# Designing a minibinder against the chaperone FliS

The target was the flagellar secretion chaperone FliS from Xanthomonadaceae.

Target sequence: MPMSPRSHAAEYRQNHLEGKVMDADPHKLVSLLLAGACDRIRLAEACLEQGDQARKGKAIGEACAIVGHLDGSLDHEAGGEVAGNLSALYDYVVRRLTAANLHNDGQGLRESLSLLAEVDAAWNAIPAQQRQLQPNGGAA

Starting binder sequence: RRRRLLARRLRGESSDEDDRELAEFAASEFLEEVREYDSDDGDEAAREFVRSFIRAQLGQSREELLRIYRRDVA

Computed backbone of the complex, before any changes:
């Protein structure tokens, strides 16, 4: 192959993404995880429509893993009832995605995406000044 | 009603419909409360909600979040 404009562009995009992740504060990392889960659900919808069962299952599995980690990272003591509500949402999304994968249920994928997208939108709407808050691990 | 649904889930007594309702309610509330916080007329309840939202999801260290991102997203 004498040249590959796609390879050069792909390398540029990869380097740009790595730079953003390495410098990201914790709020941005959560935003990237939410977006990543949503992207996987969108991919799964497309794969379901194309009949690509292997890629659909892979995308759903990755989305479930991301959401499961978001759920597992919750601080229920510091977040109180809000953490409980987030956990309920994440848990439902994982269960809905799993059922959608088993039954090829496009509606379940759309519902899961809608729920996560609202959390993602809310998370990104938090004003920048508040995004600088640090978890205080029990110190006053 | 939301608190009763959450309590039922924590006790393992929730139905699939209870779980759906709780998820839908939570999703609609998060964005609504953040928008209320950002307004000039935001009240203390919205401010407390936003603080709790941040504290809830930022419980993991940056290194753990990065590990998850590299494994499952990148």
């Amino acid at each position: 192959m004498p040249m590959s404009p796609r390879s050069h562009a792909a390398e540029y995009r990869q380097n740009h993404l790595e730079g953003k992740v390495m410098d990201a504060d914790p709020h941005k990392l959560v935003s990237l995880l939410l977006a990543g889960a949503c992207d996987r659900i969108r991919l799964a919808e497309a794969c379901l429509e194309q009949g690509d069962q292997a890629r659909k299952g892979k995308a759903i599995g990755e989305a479930c893993a991301i959401v499961g980690h978001l759920d597992g990272s919750l601080d229920h003591e510091a977040g109180g009832e809000v953490a409980g509500n987030l956990s309920a949402l994440y848990d439902y999304v994982v269960r809905r995605l799993t059922a959608a994968n088993l039954h090829n249920d496009g509606q379940g994928l759309r519902e899961s995406l809608s729920l996560l997208a609202e959390v993602d939108a809310a998370w990104n709407a938090i004003p920048a000044q508040q995004r600088q808050l640090q978890p205080n691990g029990g110190a006053a | 009603r939301r608190r009763r649904l959450l309590a039922r889930r924590l006790r393992g007594e929730s139905s699939d419909e209870d779980d759906r309702e709780l998820a839908e309610f939570a999703a609609s509330e998060f964005l609504e409360e953040v928008r209320e916080y950002d307004s000039d007329d935001g009240d203390e309840a919205a401010r407390e909600f936003v603080r709790s939202f941040i504290r809830a999801q930022l419980g993991q260290s940056r290194e753990e979040l990065l590990r998850i991102y590299r494994r499952d997203v990148a």

Every structure, gain, loss and neutral result below was computed, not measured.

## Trial 1: F49Y and A56P

These helix 3 mutations brought a large predicted loss against the starting design. F49 had rested on the target's V82, while A56 touched its A83 and formed a backbone hydrogen bond with its D75. The variant could not be placed reliably. Proline may have distorted the helix, though neither mutation was tested alone.

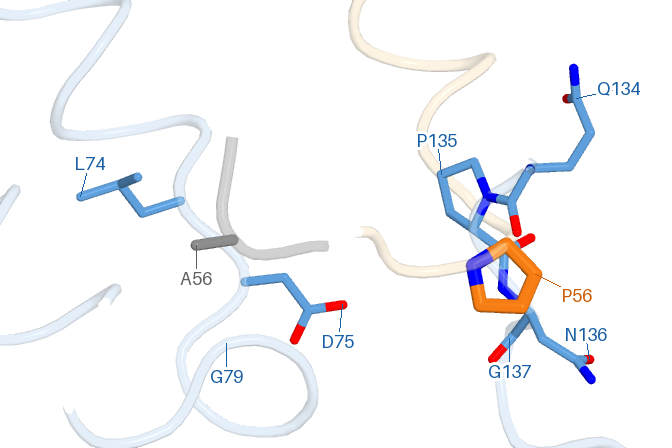
A56P laid onto the earlier pose near target L74, D75 and G79, with the old side chain gray, the new one orange and target residues blue. Dashes in these pictures mark polar contacts in a single prediction; a bond that most other predictions lack is treated as absent in the text.

## Trial 2: L31F and I54V

Pairing L31F in helix 2 with I54V in helix 3 was predicted to be harmless, but did not displace the incumbent. F31 kept the target's A121 and lost A122; the shorter V54 kept its I126 and lost Q130 and L133. Those contacts appeared dispensable.

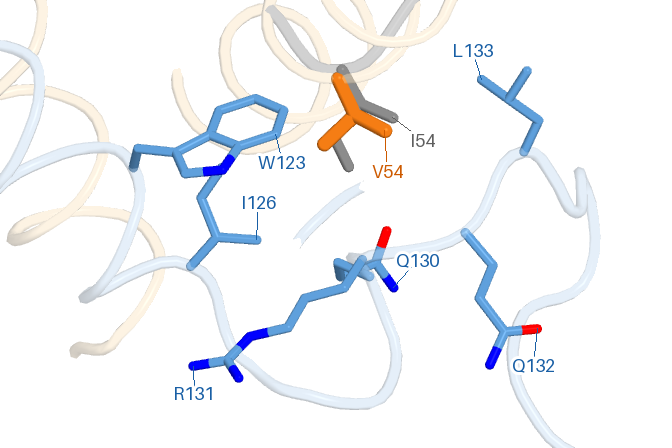
I54V beside target I126, Q130 and L133.

## Trial 3: R9I and I68N

R9I in helix 1, together with I68N in helix 4, was predicted to diminish binding sharply. R9 had touched the target's A88 and formed a salt bridge with D91, while I68 lay against its L33 and H69. No dependable pose emerged. Placing polar asparagine against leucine may have hurt, as may losing the salt bridge.

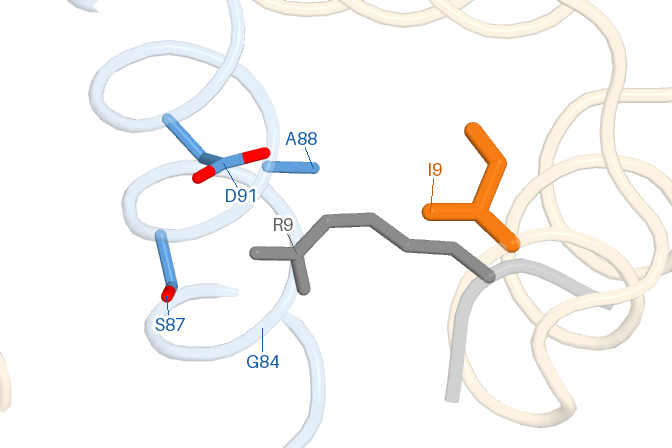
R9I near target S87, A88 and D91.

## Trial 4: S52Y and Y69L

The variant with S52Y in helix 3 and Y69L in helix 4 underperformed in silico. S52 had touched the target's V82, and Y69 had covered its V21, L32 and L33. The new pose was uncertain, leaving crowding at 52 and reduced hydrophobic coverage at 69 as possible causes.

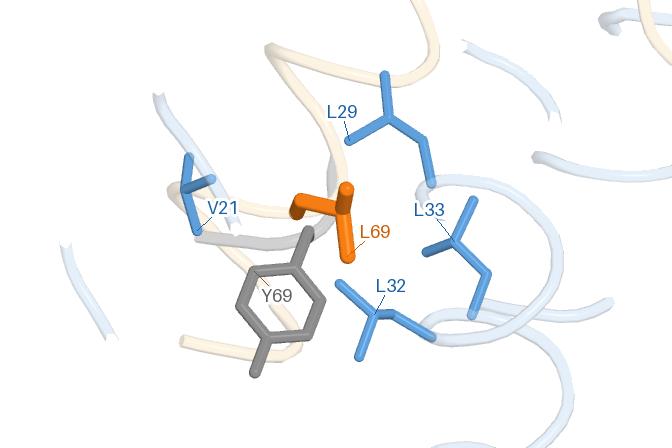
Y69L near target V21, L32 and L33.

## Trial 5: A27F and R62M

The predicted effect of A27F in helix 2 with R62M in helix 4 was strongly negative. A27 had sat against the target's E118, and R62 had touched its P26 while hydrogen bonding to the backbone of M22 and A24. Methionine's side chain cannot donate those bonds, and phenylalanine may not have fitted. The model found no trustworthy placement.

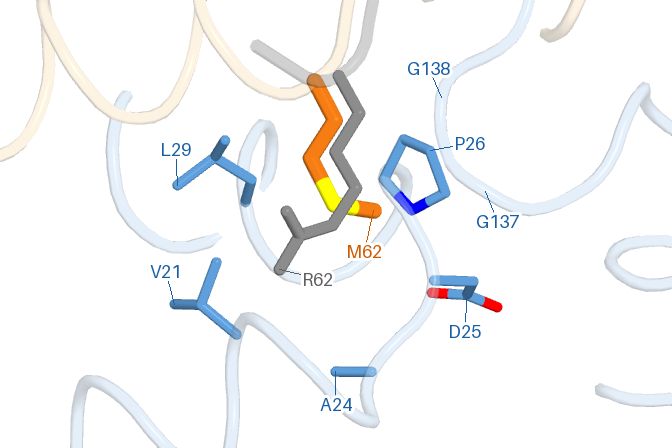
R62M near target A24, D25 and P26.

## Trial 6: A27H and R51A

A predicted loss followed A27H in helix 2 and R51A in helix 3, and the pose was again unresolved. R51 had only grazed the target's Q130 and L133. Two losing variants had now put a ring in place of the alanine facing target E118, suggesting limited room without proving it.

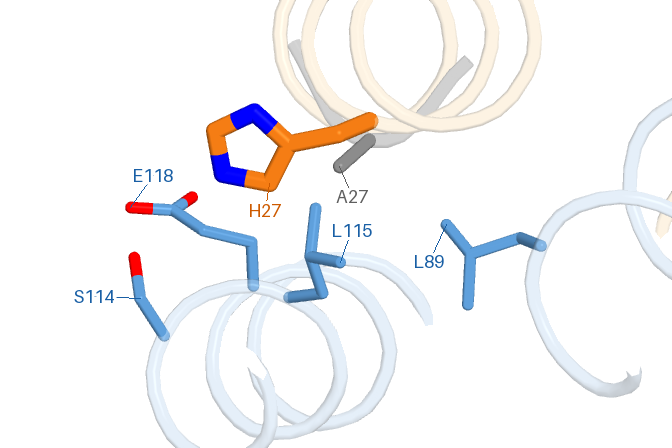
A27H near target L115 and E118.

## Trial 7: A23I and Q57L

A23I in helix 2 plus Q57L in helix 3 was predicted to be harmful. A23 had nestled among the target's L89, Y92 and L115. Q57 had touched its V30, Y90 and W123 and hydrogen bonded to S73, Y90 and the L70 backbone. With no reliable pose, both overfilling the first site and removing the amide from the second remained plausible explanations.

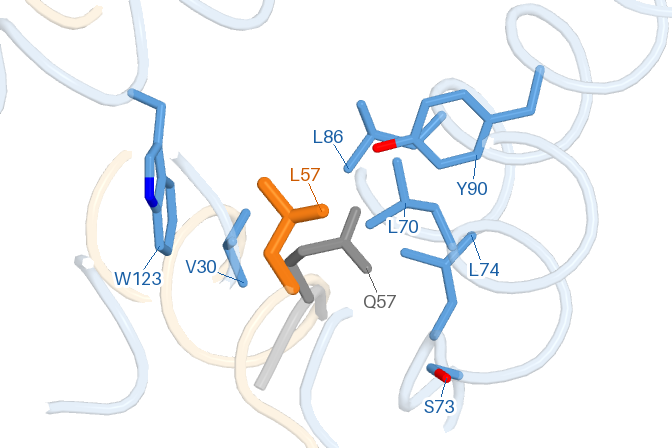
Q57L among target L70, S73, Y90 and W123.

## Trial 8: R55Q and D72Y

R55Q in helix 3 and D72Y in helix 4 were together predicted to boost binding, and this variant became the incumbent. Q55 touched the target's A78, as arginine had. Y72 kept the I66 contact and a backbone hydrogen bond to the target's R40, lost the bond to H69, and reached A65. A ring may have suited this nonpolar patch better than a carboxylate, although the credit belonged to the pair.

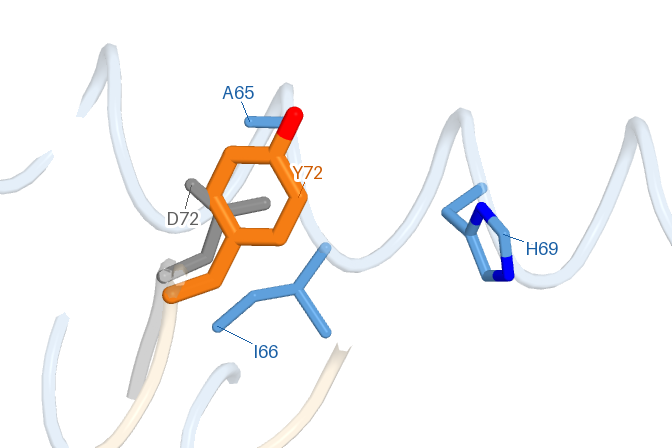
D72Y beside target A65, I66 and H69.

## Trial 9: F49G and V73P

Combining F49G in helix 3 with V73P in helix 4 produced a large predicted loss. G49 no longer reached the target's V82. P73 retained the backbone hydrogen bond to its R40 but gave up valine's contacts with L33 and I66. Two hydrophobic contact points thus disappeared, and both replacements also tend to destabilize helices.

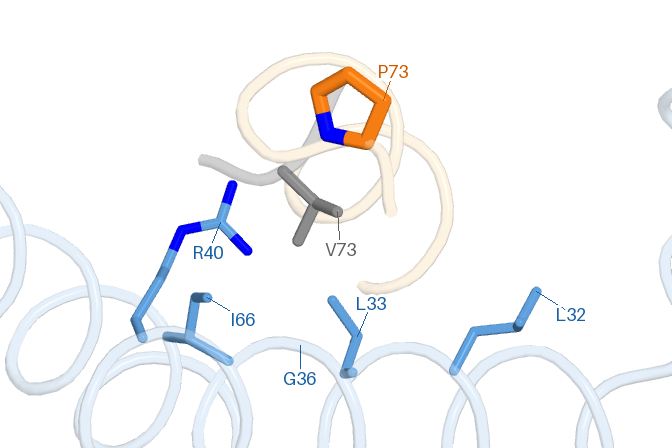
V73P near target L33, R40 and I66.

## Trial 10: R9W

This single helix 1 mutation outperformed the incumbent in silico and was carried forward. Tryptophan gave up the salt bridge but lay across the target's S87, A88 and D91, and the binder's L6 gained a contact with target N85. Broad packing apparently outweighed an ion pair here, so the lost charge alone was an unlikely explanation for trial 3.

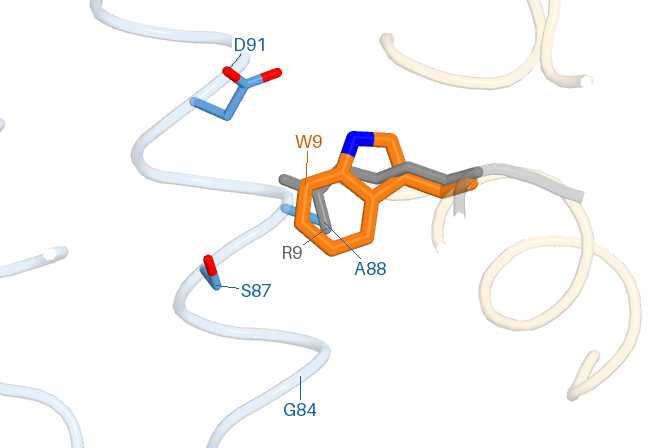
R9W against target S87, A88 and D91.

## Trial 11: S52A and I54V

These two helix 3 mutations gave a predicted gain and joined the incumbent. A52 kept the target's V82 and added G79, while V54 again retained only the target's I126. Alanine favors helices and suits a close nonpolar contact. Since I54V had been part of a neutral pair, S52A was the likelier contributor, though it was not isolated.

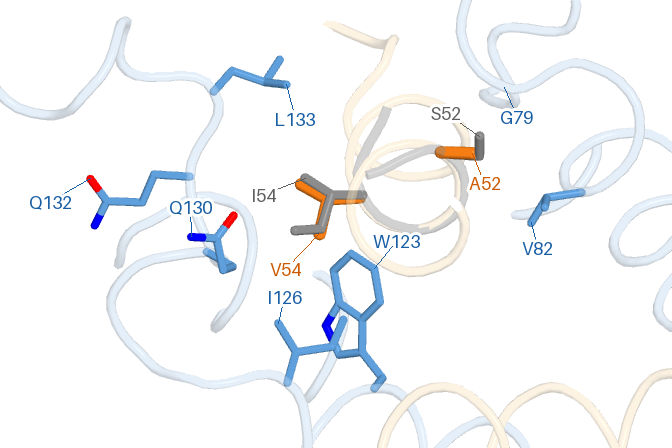
I54V and S52A near target G79, V82 and I126.

## Trial 12: L65E

The predicted effect of L65E in helix 4 was neutral, and the incumbent stayed. Glutamate kept the target's L29, lost P26 and V30, and hydrogen bonded to H69. Nearby, the binder's I68 traded target L33 for I66, and its Y69 gained target L29. The new bond and repacking may have offset the lost hydrophobic contacts.

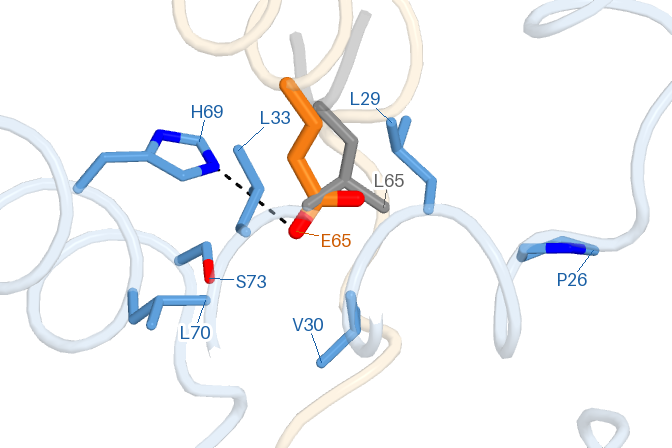
L65E near target L29, V30 and H69.

## Trial 13: R47L and Q60L

R47L in helix 3 with Q60L in the following loop was predicted to be helpful, and both were kept. L47 merely brushed the target's Q130, and L60 touched its S73 as glutamine had. The clearer changes lay elsewhere: binder G59 gained a backbone hydrogen bond with target S73, and binder Y69 touched target L33. The binder's Y72 exchanged contacts with target E62 and I66 for a hydrogen bond to H69. The benefit may have come indirectly, through better seating of the loop and helix 4.

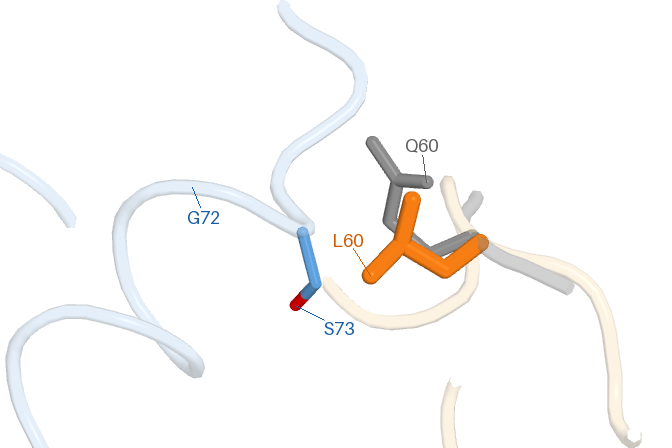
Q60L beside target G72 and S73.

## Trial 14: L58Y

L58Y, in the loop after helix 3, was predicted to diminish binding. Leucine had touched the target's P26, W123 and L133. Tyrosine kept the first two, added H27, and hydrogen bonded to the backbone of H27 and R131. However, the binder's Q57 lost its hydrogen bonds to target S73 and the L70 backbone. The larger ring seemed to make its contacts at its neighbor's expense.

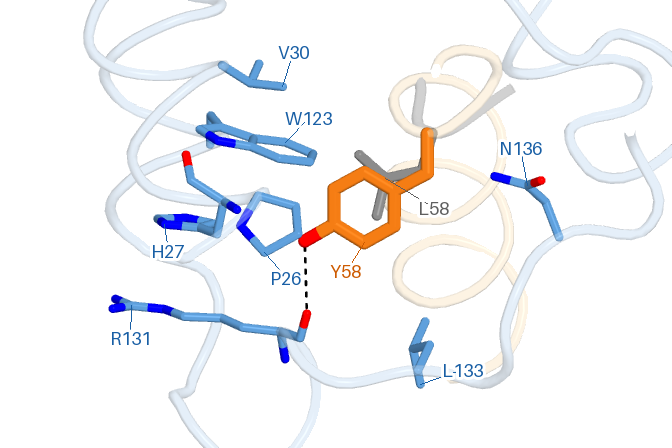
L58Y among target P26, H27, W123 and R131.

## Trial 15: Y37V and L58Y

With Y37V in helix 2, L58Y underperformed in silico. V37 kept the target's P127 but lost tyrosine's packing and hydrogen bond with Q130. Y58 bonded to the target's R131 backbone, and binder Q57 lost the same two hydrogen bonds as before. L58Y alone had given a broadly similar loss, so any cost of Y37V was unclear.

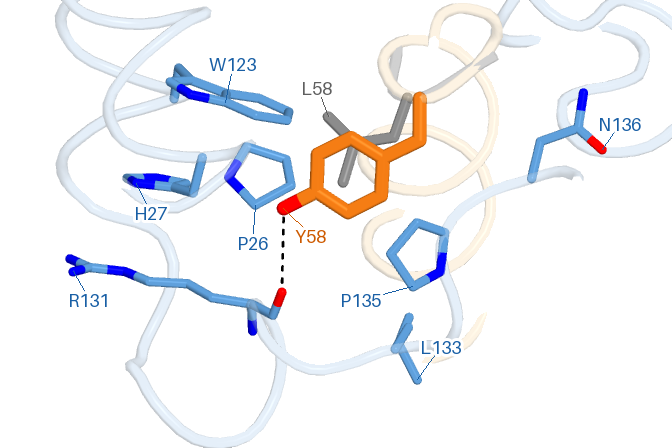
L58Y near target W123, R131 and P135.

## Trial 16: L58Y and R71E

Adding R71E in helix 4 to L58Y gave a steep predicted loss against the incumbent. Y58 again bonded to the target's H27 and R131 backbone while binder Q57 lost two hydrogen bonds. Neither residue at 71 made a lasting target contact, so the contacts did not explain the deeper loss. Charge reversal may have affected the binder's own helix.

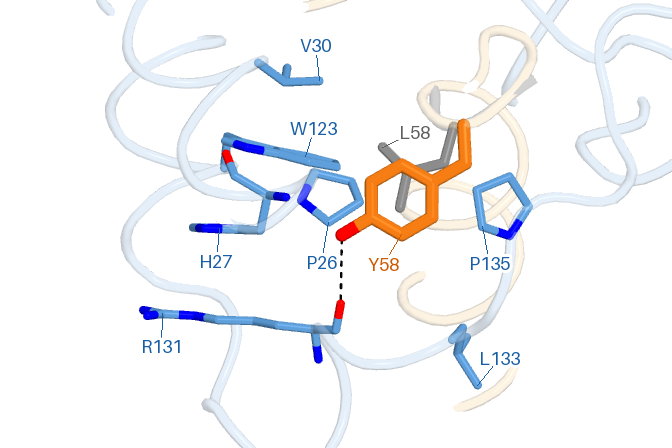
L58Y among target P26, H27, R131 and L133.

## Trial 17: F30P and L58Y

F30P in helix 2, combined with L58Y, was predicted to be very harmful. F30 had packed against the target's N85, L86 and V119, and the variant had no credible pose. Because L58Y alone had been milder, removing this ring and interrupting the helix probably added to the damage.

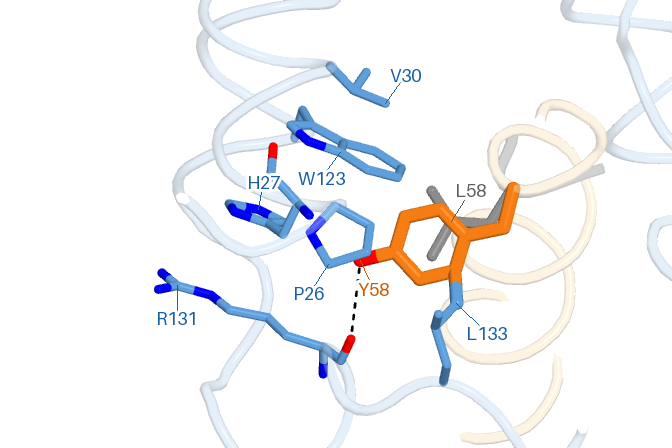
L58Y near target P26, H27 and W123.

## Trial 18: S39R and Q57P

The predicted effect of S39R, in the loop after helix 2, with Q57P in helix 3 was negative. Position 39 stayed clear of the target. P57 still touched the target's V30 and W123 and bonded to S73 through its backbone, but lacked glutamine's bonds to Y90 and the L70 backbone. As in trial 7, losing the amide was a plausible cause, though never tested alone.

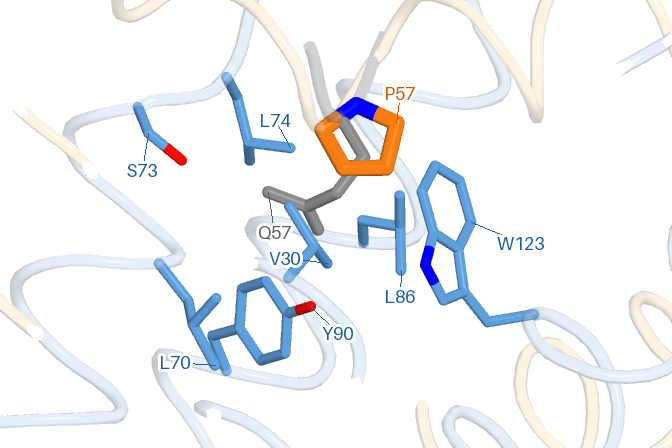
Q57P among target V30, S73, Y90 and W123.

## The best design

The incumbent from trial 13 was best overall, carrying R9W, R47L, S52A, I54V, R55Q, Q60L and D72Y. It had a confidently modelled interface and a large predicted gain over the start.

Final sequence: RRRRLLARWLRGESSDEDDRELAEFAASEFLEEVREYDSDDGDEAALEFVRAFVQAQLGLSREELLRIYRRYVA

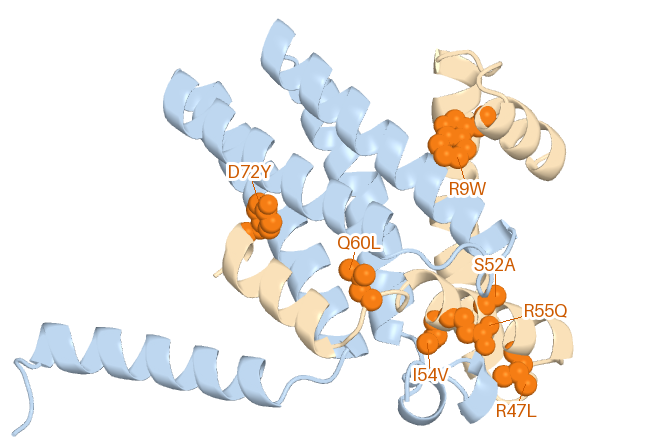
The final complex, with the target pale blue, the binder pale orange and side chains that differ from the start as orange spheres.

## What this target wants

The predictions favored broad hydrophobic coverage. The binder's F30, F49 and F53 covered the target surface around V82, L86, V119 and W123, while its I68, Y69 and V73 gathered on target L33. Aromatic residues at binder positions 9 and 72 replaced charged ones in improved designs, with the clearest evidence for W9. Small residues seemed to suit positions 23, 27, 52 and 56, although that evidence came from paired mutations. Position 54 accepted valine, and 65 tolerated glutamate.

The favored designs also kept specific polar contacts: binder Q57 with target L70, S73 and Y90, binder R62 with the target's M22 and A24 backbone, and backbone bonds from binder A56 and G59 to target D75 and S73. Salt bridges from binder D16 and D19 to target R95 persisted but went untested.

The predictions argued against tyrosine in place of L58, whose extra contacts came with a disturbed Q57. They also disfavored every variant that put proline or glycine into a helix or removed the amide at 57.